# Editing a helical minibinder against bacterial aspartate dehydrogenase

The surface that the binder covered on bacterial aspartate dehydrogenase was formed mainly by a strand and a neighbouring helix. It offered a methionine-rich hydrophobic patch, along with charged side chains and exposed backbone groups. All structures and binding changes described here were predicted by computation, not observed in experiments.

Target sequence: MSKFRIPKTNSVPYDSDKQIAVIKCSICTGEQVAGFKSKEDGHFTEVMLIRDAKDLEMFKKMYKVTEVKKEY

Starting binder, 83 residues: GPNLRRAIRIVRSILRQPLAEAKRRFRRSLSDIMMGAMADPSNVALLRRLETAAERLLRKLGPGDSMAQRFVDPIRYMIEENQ

The binder engaged this surface with helices 2 and 4. On helix 2, L30, M34, M35 and M38 covered the patch around target M48, M58 and M62. Binder R27 formed salt bridges with target E31 and E46, binder D32 paired with target R51, and binder S31 hydrogen-bonded to target R51 and D55. On helix 4, S66, M67 and R70 followed the target strand, while P74, Y77 and M78 lay against target M62, Y63 and K64.

## Q17→L

The Q17→L variant outperformed the starting design in silico and became the running best. Position 17 lay in a binder loop, where neither glutamine nor leucine kept a steady contact with the target. Elsewhere, binder S66 settled against target E46, and binder M67 reached target V33. Any benefit was presumably indirect, since contacts at the edited site did not explain it.

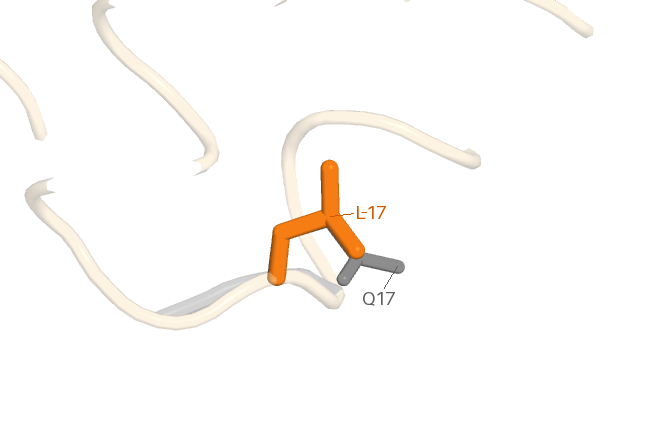
Q17→L with the old binder overlaid on the new pose, the old side chain gray and the new one orange; target residues, blue in close-ups, are too distant to appear here. Dashes in these pictures mark polar contacts in a single prediction; the text counts only contacts that most of the models share.

## S66→G

Predicted affinity fell with S66→G in helix 4, so serine was kept. Serine had hydrogen-bonded to the backbone of target E46, whereas glycine only grazed target T45. The pose shifted and binder M67 lost target V33, E46 and V47, although binder M78 and E81 gained contacts. Removing the hydroxyl probably released an anchor on the strand, and glycine may also have loosened the helix.

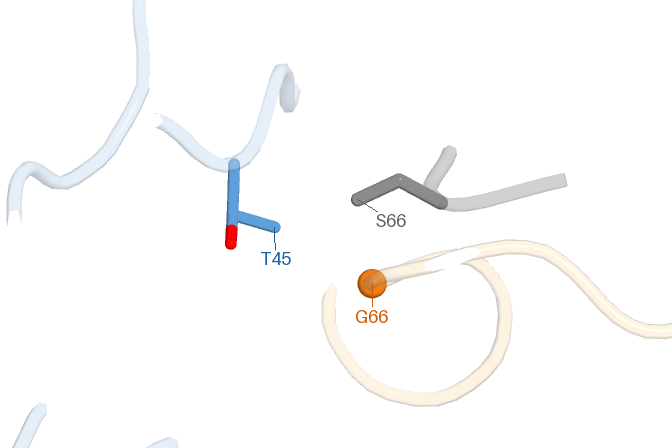
S66→G beside target T45, with the old binder overlaid on the new pose.

## S31→T

With S31→T in helix 2, the modelled interface deteriorated, and the edit was dropped. Threonine kept serine's hydrogen bond to target D55 and touched target M48, but lost the bond to target R51. Its extra methyl group may have made the hydroxyl harder to position in a confined site.

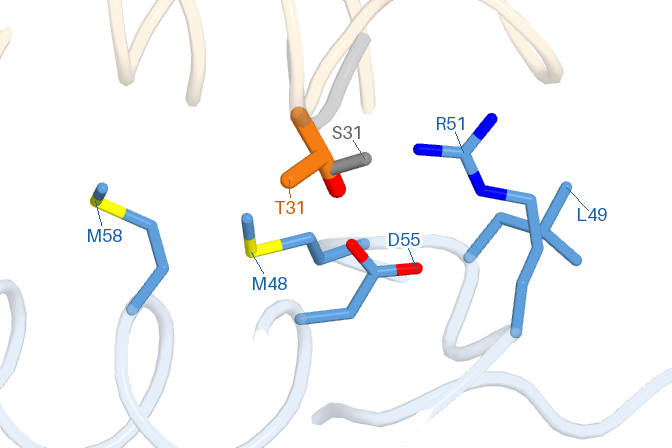
S31→T among target M48, L49, R51, D55 and M58.

## M35→H

M35→H in helix 2 left predicted affinity about the same, and methionine stayed. Histidine lay against target K54 and M58, as methionine had, and added a hydrogen bond to target D55. Meanwhile, binder R28 and S31 lost hydrogen bonds to target R51, and S31 gained one to the backbone of target L49. The polar network seemed to have been rearranged without net benefit.

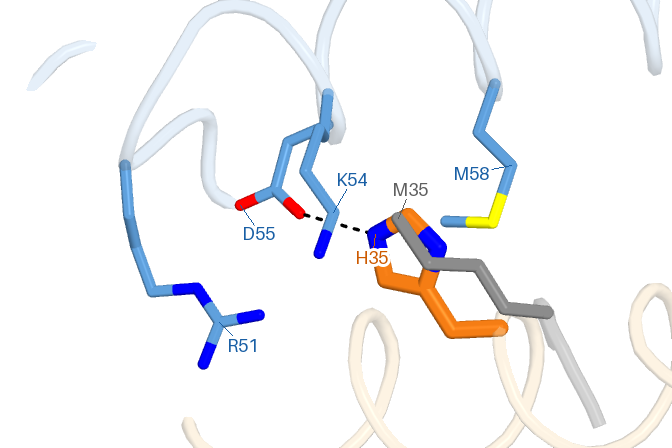
M35→H with target R51, K54, D55 and M58.

## E81→H

The E81→H variant underperformed the running best in silico and was set aside. Glutamate, near the end of helix 4, had no lasting target partner. Histidine touched target P7, as binder Y77 now did too, but binder S66 eased away from target E46 and binder P74 lost target Y63. The peripheral gains may have been worth less than the packing they replaced.

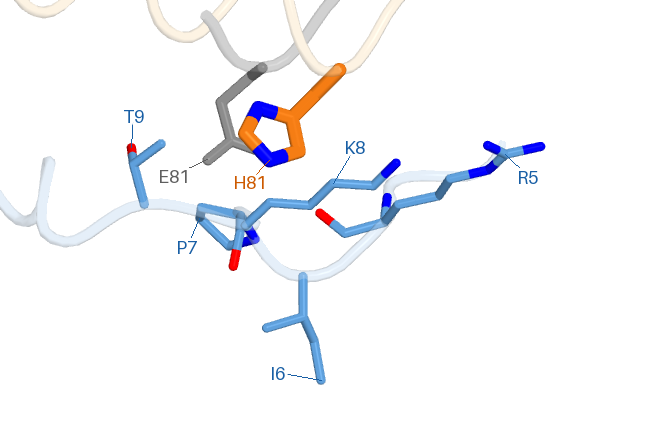
E81→H near target R5, I6, P7, K8 and T9.

## P74→I

Predicted affinity rose with P74→I, which joined Q17→L in the running best. Isoleucine preserved proline's contacts with target M62 and Y63 and extended to V12 in a target loop. Binder Y77 also reached that valine, although binder S66 lost its packing against target E46. A larger hydrophobic side chain plausibly filled this site better, and replacing proline, which lacks a backbone amide hydrogen, may have steadied helix 4.

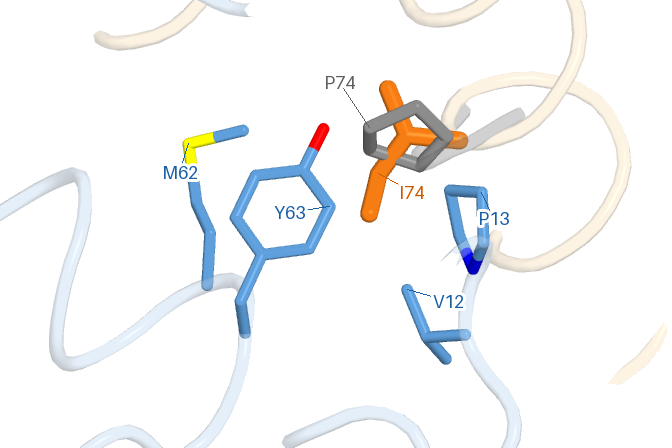
P74→I with target V12, P13, M62 and Y63.

## R70→H and I74→M

Together, R70→H and I74→M were predicted to stabilize the complex, and both helix 4 edits were carried forward. Arginine had rested against target T45 and V47. Histidine kept V47, reached target F36 and hydrogen-bonded to target Y63. Methionine retained target M62 and Y63 while exchanging target V12 for P13. A compact ring and a flexible hydrophobic chain may have suited this largely nonpolar area, but the variant could not show which edit mattered.

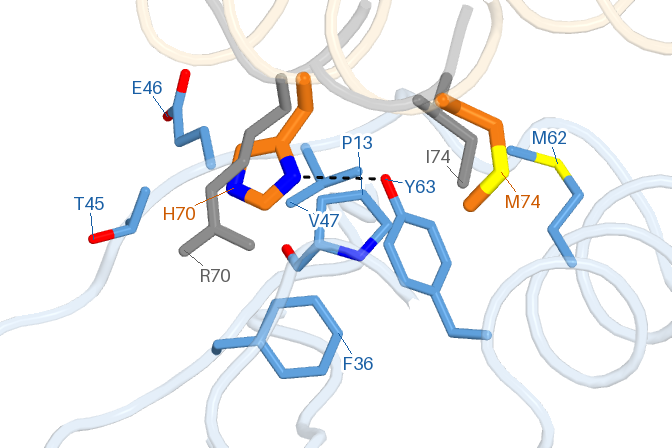
R70→H and I74→M with target P13, F36, T45, E46, V47, M62 and Y63.

## E80→M

The E80→M variant performed much like the running best in silico and was not adopted. Glutamate, late in helix 4, had lain alongside target R5 and formed a salt bridge with it. Methionine merely brushed target I6. The bridge probably contributed little, as is common where water competes for exposed charges.

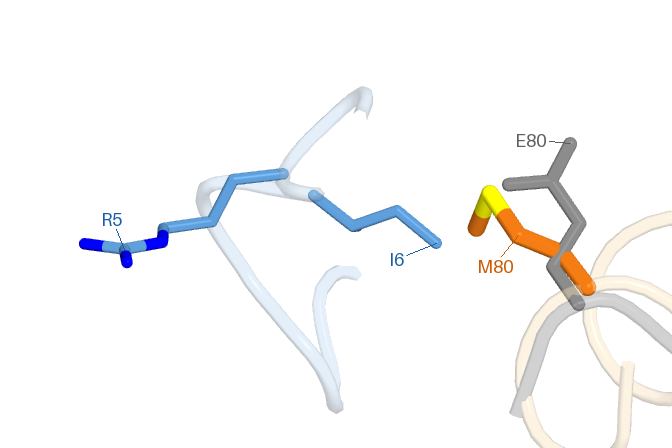
E80→M beside target R5 and I6.

## M67→N

Predicted affinity held steady with M67→N in helix 4, and methionine was retained. It had stretched across target E46, V47 and M48. Asparagine stayed against E46 and hydrogen-bonded both to it and to the backbone of V47, while binder R27 gained packing with the same glutamate. Polar bonds to the strand apparently made up for the lost hydrophobic contact.

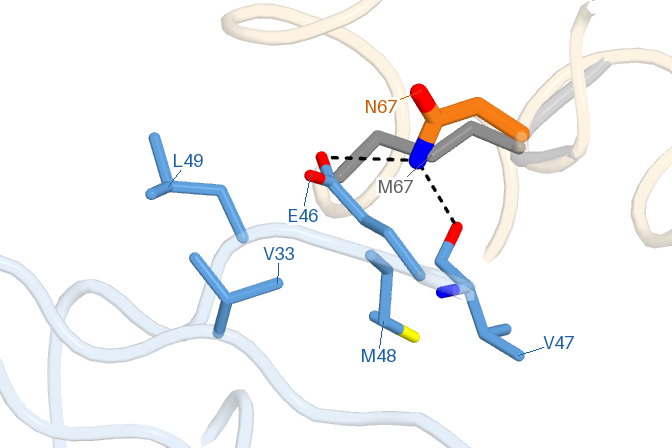
M67→N with target V33, E46, V47, M48 and L49.

## D73→W and M74→L

The pair D73→W and M74→L was predicted to destabilize the complex, and neither helix 4 edit was kept. Aspartate had touched only target P13, whereas tryptophan spread over target P7, S11, V12 and P13. Leucine kept target M62 but gave up methionine's contacts with target P13 and Y63.

Elsewhere, binder M34 lost target M62, binder Y77 lost target S11, and binder H70 shifted its packing from target F36 to Y63. Either the bulk of tryptophan or the shorter reach of leucine could have been responsible.

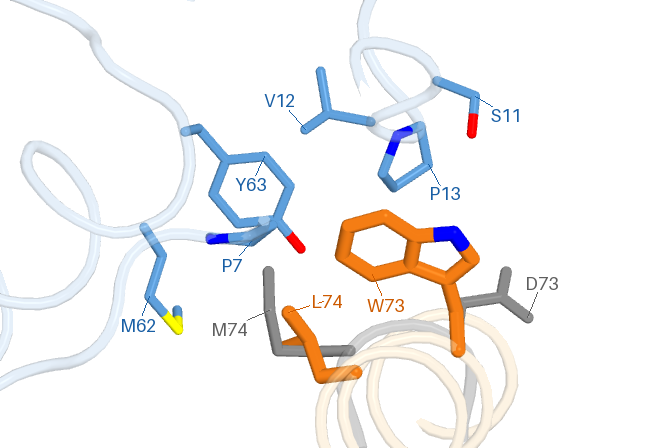
D73→W and M74→L with target P7, S11, V12, P13, M62 and Y63.

## H70→A

H70→A made no appreciable difference to predicted affinity, so histidine remained. Alanine still touched target V47 but lost the contact with target F36 and the hydrogen bond to target Y63. Those interactions therefore seemed dispensable. The earlier gain from R70→H and I74→M may have owed more to methionine, or to removing arginine, than to the histidine ring.

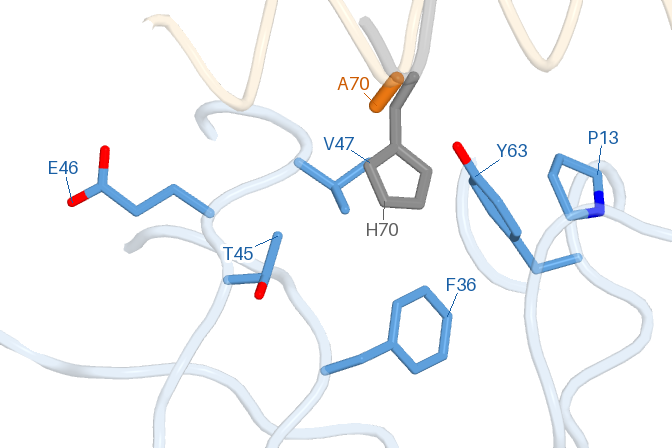
H70→A with target P13, F36, T45, E46, V47 and Y63.

## S31→Y

Predicted affinity fell sharply with S31→Y, and serine was kept. Tyrosine contacted target M48, K54, D55 and M58 but made neither of serine's hydrogen bonds to target R51 and D55. Binder D32 also lost its salt bridge to R51, and binder M35 and M38 lost target K54 and K61, respectively. Taken with the threonine result, this suggested that the site had room for a small polar group and that a large ring disturbed contacts along helix 2.

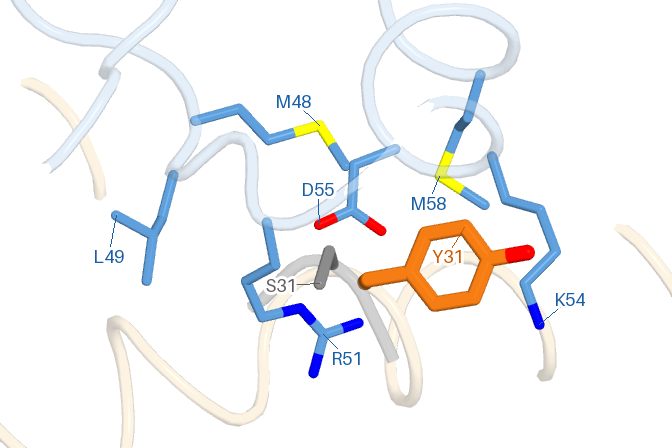
S31→Y among target M48, L49, R51, K54, D55 and M58.

## M35→V and S66→M

The modelled interface deteriorated greatly with M35→V and S66→M, and both were discarded. On helix 2, valine kept target M58 but no longer reached K54. On helix 4, methionine lay against target T45 and E46 without serine's hydrogen bond to the backbone. The pose shifted, and binder M38, H70 and Y77 lost target K61, F36 and S11, respectively.

The lost bond and altered pose echoed S66→G. However, valine is shorter than methionine and less favourable in helices, so either edit could have contributed.

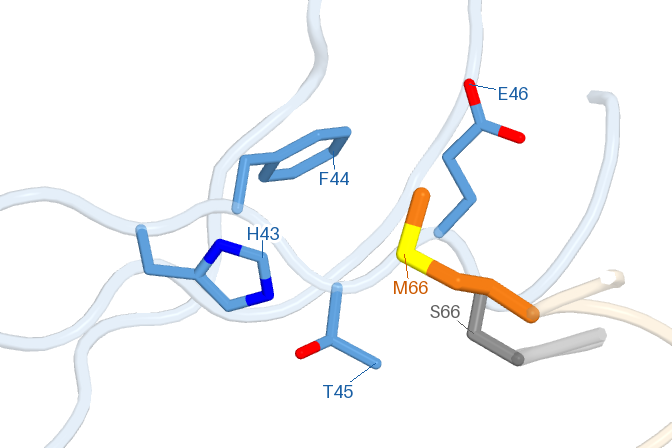
S66→M beside target H43, F44, T45 and E46.

## E80→A

E80→A was predicted to leave the complex about as stable as before, and the running best stood. Alanine gave up the salt bridge to target R5 and found no steady partner. As with methionine at this position, the result suggested that the charge pair was optional.

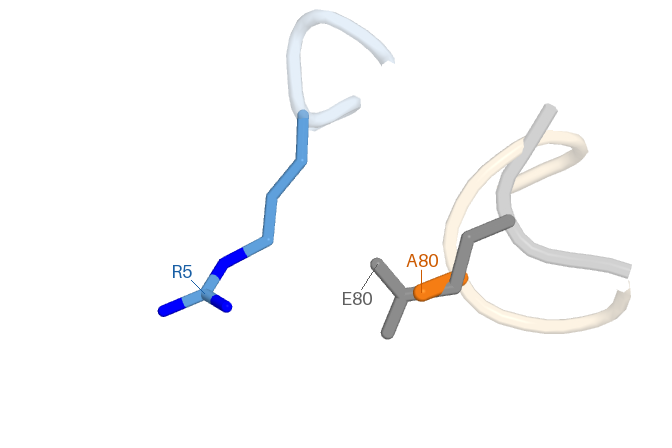
E80→A near target R5.

## L30→I

The L30→I variant underperformed in silico, and leucine stayed in helix 2. Both isomers rested against target M48. Binder S31 switched a hydrogen bond from target R51 to the backbone of L49, and binder H70 lost its bond to target Y63. Similar changes had occurred in neutral variants, so the contacts did not readily explain the result. Isoleucine's branching next to the backbone may have fitted the helix less well.

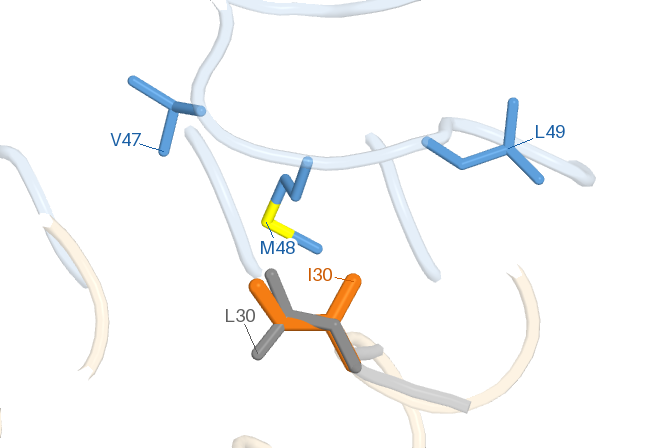
L30→I with target V47, M48 and L49.

## L30→W

L30→W was predicted to destabilize the complex and was not carried forward. Where leucine had touched only target M48, tryptophan also contacted target V47 and M62 and hydrogen-bonded to the V47 backbone. However, binder S31, M35 and M38 lost packing against target D55, K54 and K61, respectively. The large ring may have wedged helix 2 away from the target helix.

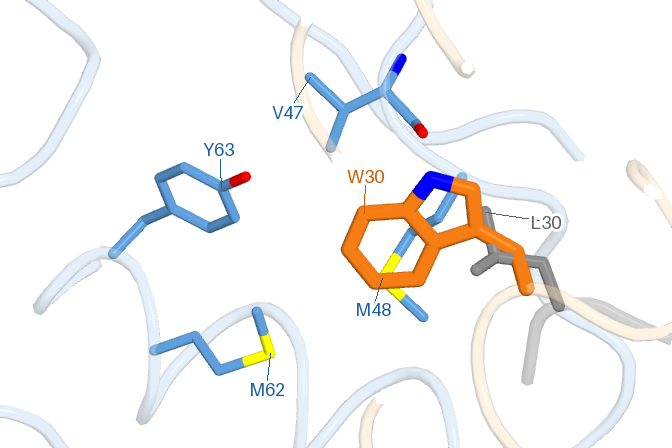
L30→W with target V47, M48, M62 and Y63.

## L30→Q

With L30→Q, predicted affinity was essentially unchanged, and leucine was retained. Glutamine preserved the contact with target M48 and added a hydrogen bond to the backbone of target V47. Across the edits at this position, shape seemed to matter more than polarity: leucine and glutamine are both medium-sized and unbranched next to the backbone.

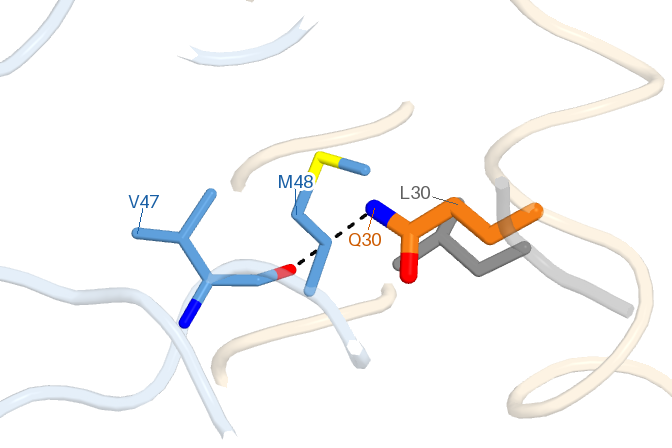
L30→Q beside target V47 and M48.

## The final design and what the target wants

The overall best design carried Q17→L, R70→H and P74→M, the last reached by way of isoleucine. It far outperformed the starting design in silico, and its interface was predicted with confidence.

Final binder: GPNLRRAIRIVRSILRLPLAEAKRRFRRSLSDIMMGAMADPSNVALLRRLETAAERLLRKLGPGDSMAQHFVDMIRYMIEENQ

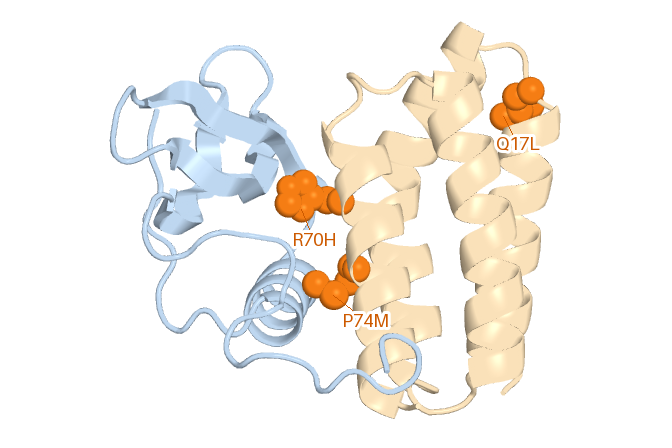
The whole final complex, with the target pale blue, the binder pale orange and the side chains that differ from the start shown as orange spheres.

On binder helix 2, the predictions favoured covering target M48, M58 and M62 with L30, M34, M35 and M38, alongside salt bridges from binder R27 and D32. Position 30 suited leucine or glutamine, and position 35 tolerated histidine. Position 31 did best as a small serine, hydrogen-bonded to target R51 and D55.

On helix 4, they favoured serine at 66, bonded to the backbone of target E46, and a hydrophobic residue at 74 that spanned target M62, Y63 and the loop at V12 or P13. Binder D73 and Y77 also met that loop. Binder positions 67, 70 and 80 were more permissive, and leucine at 17 helped in silico without a steady target contact.

The predictions argued against extra bulk at binder position 31, isoleucine or tryptophan at 30, glycine at 66, proline at 74 and histidine at 81. They also disfavoured D73→W paired with M74→L, and M35→V paired with S66→M. Larger side chains that gained contacts of their own tended to lower predicted affinity when their neighbours lost hold of the target helix.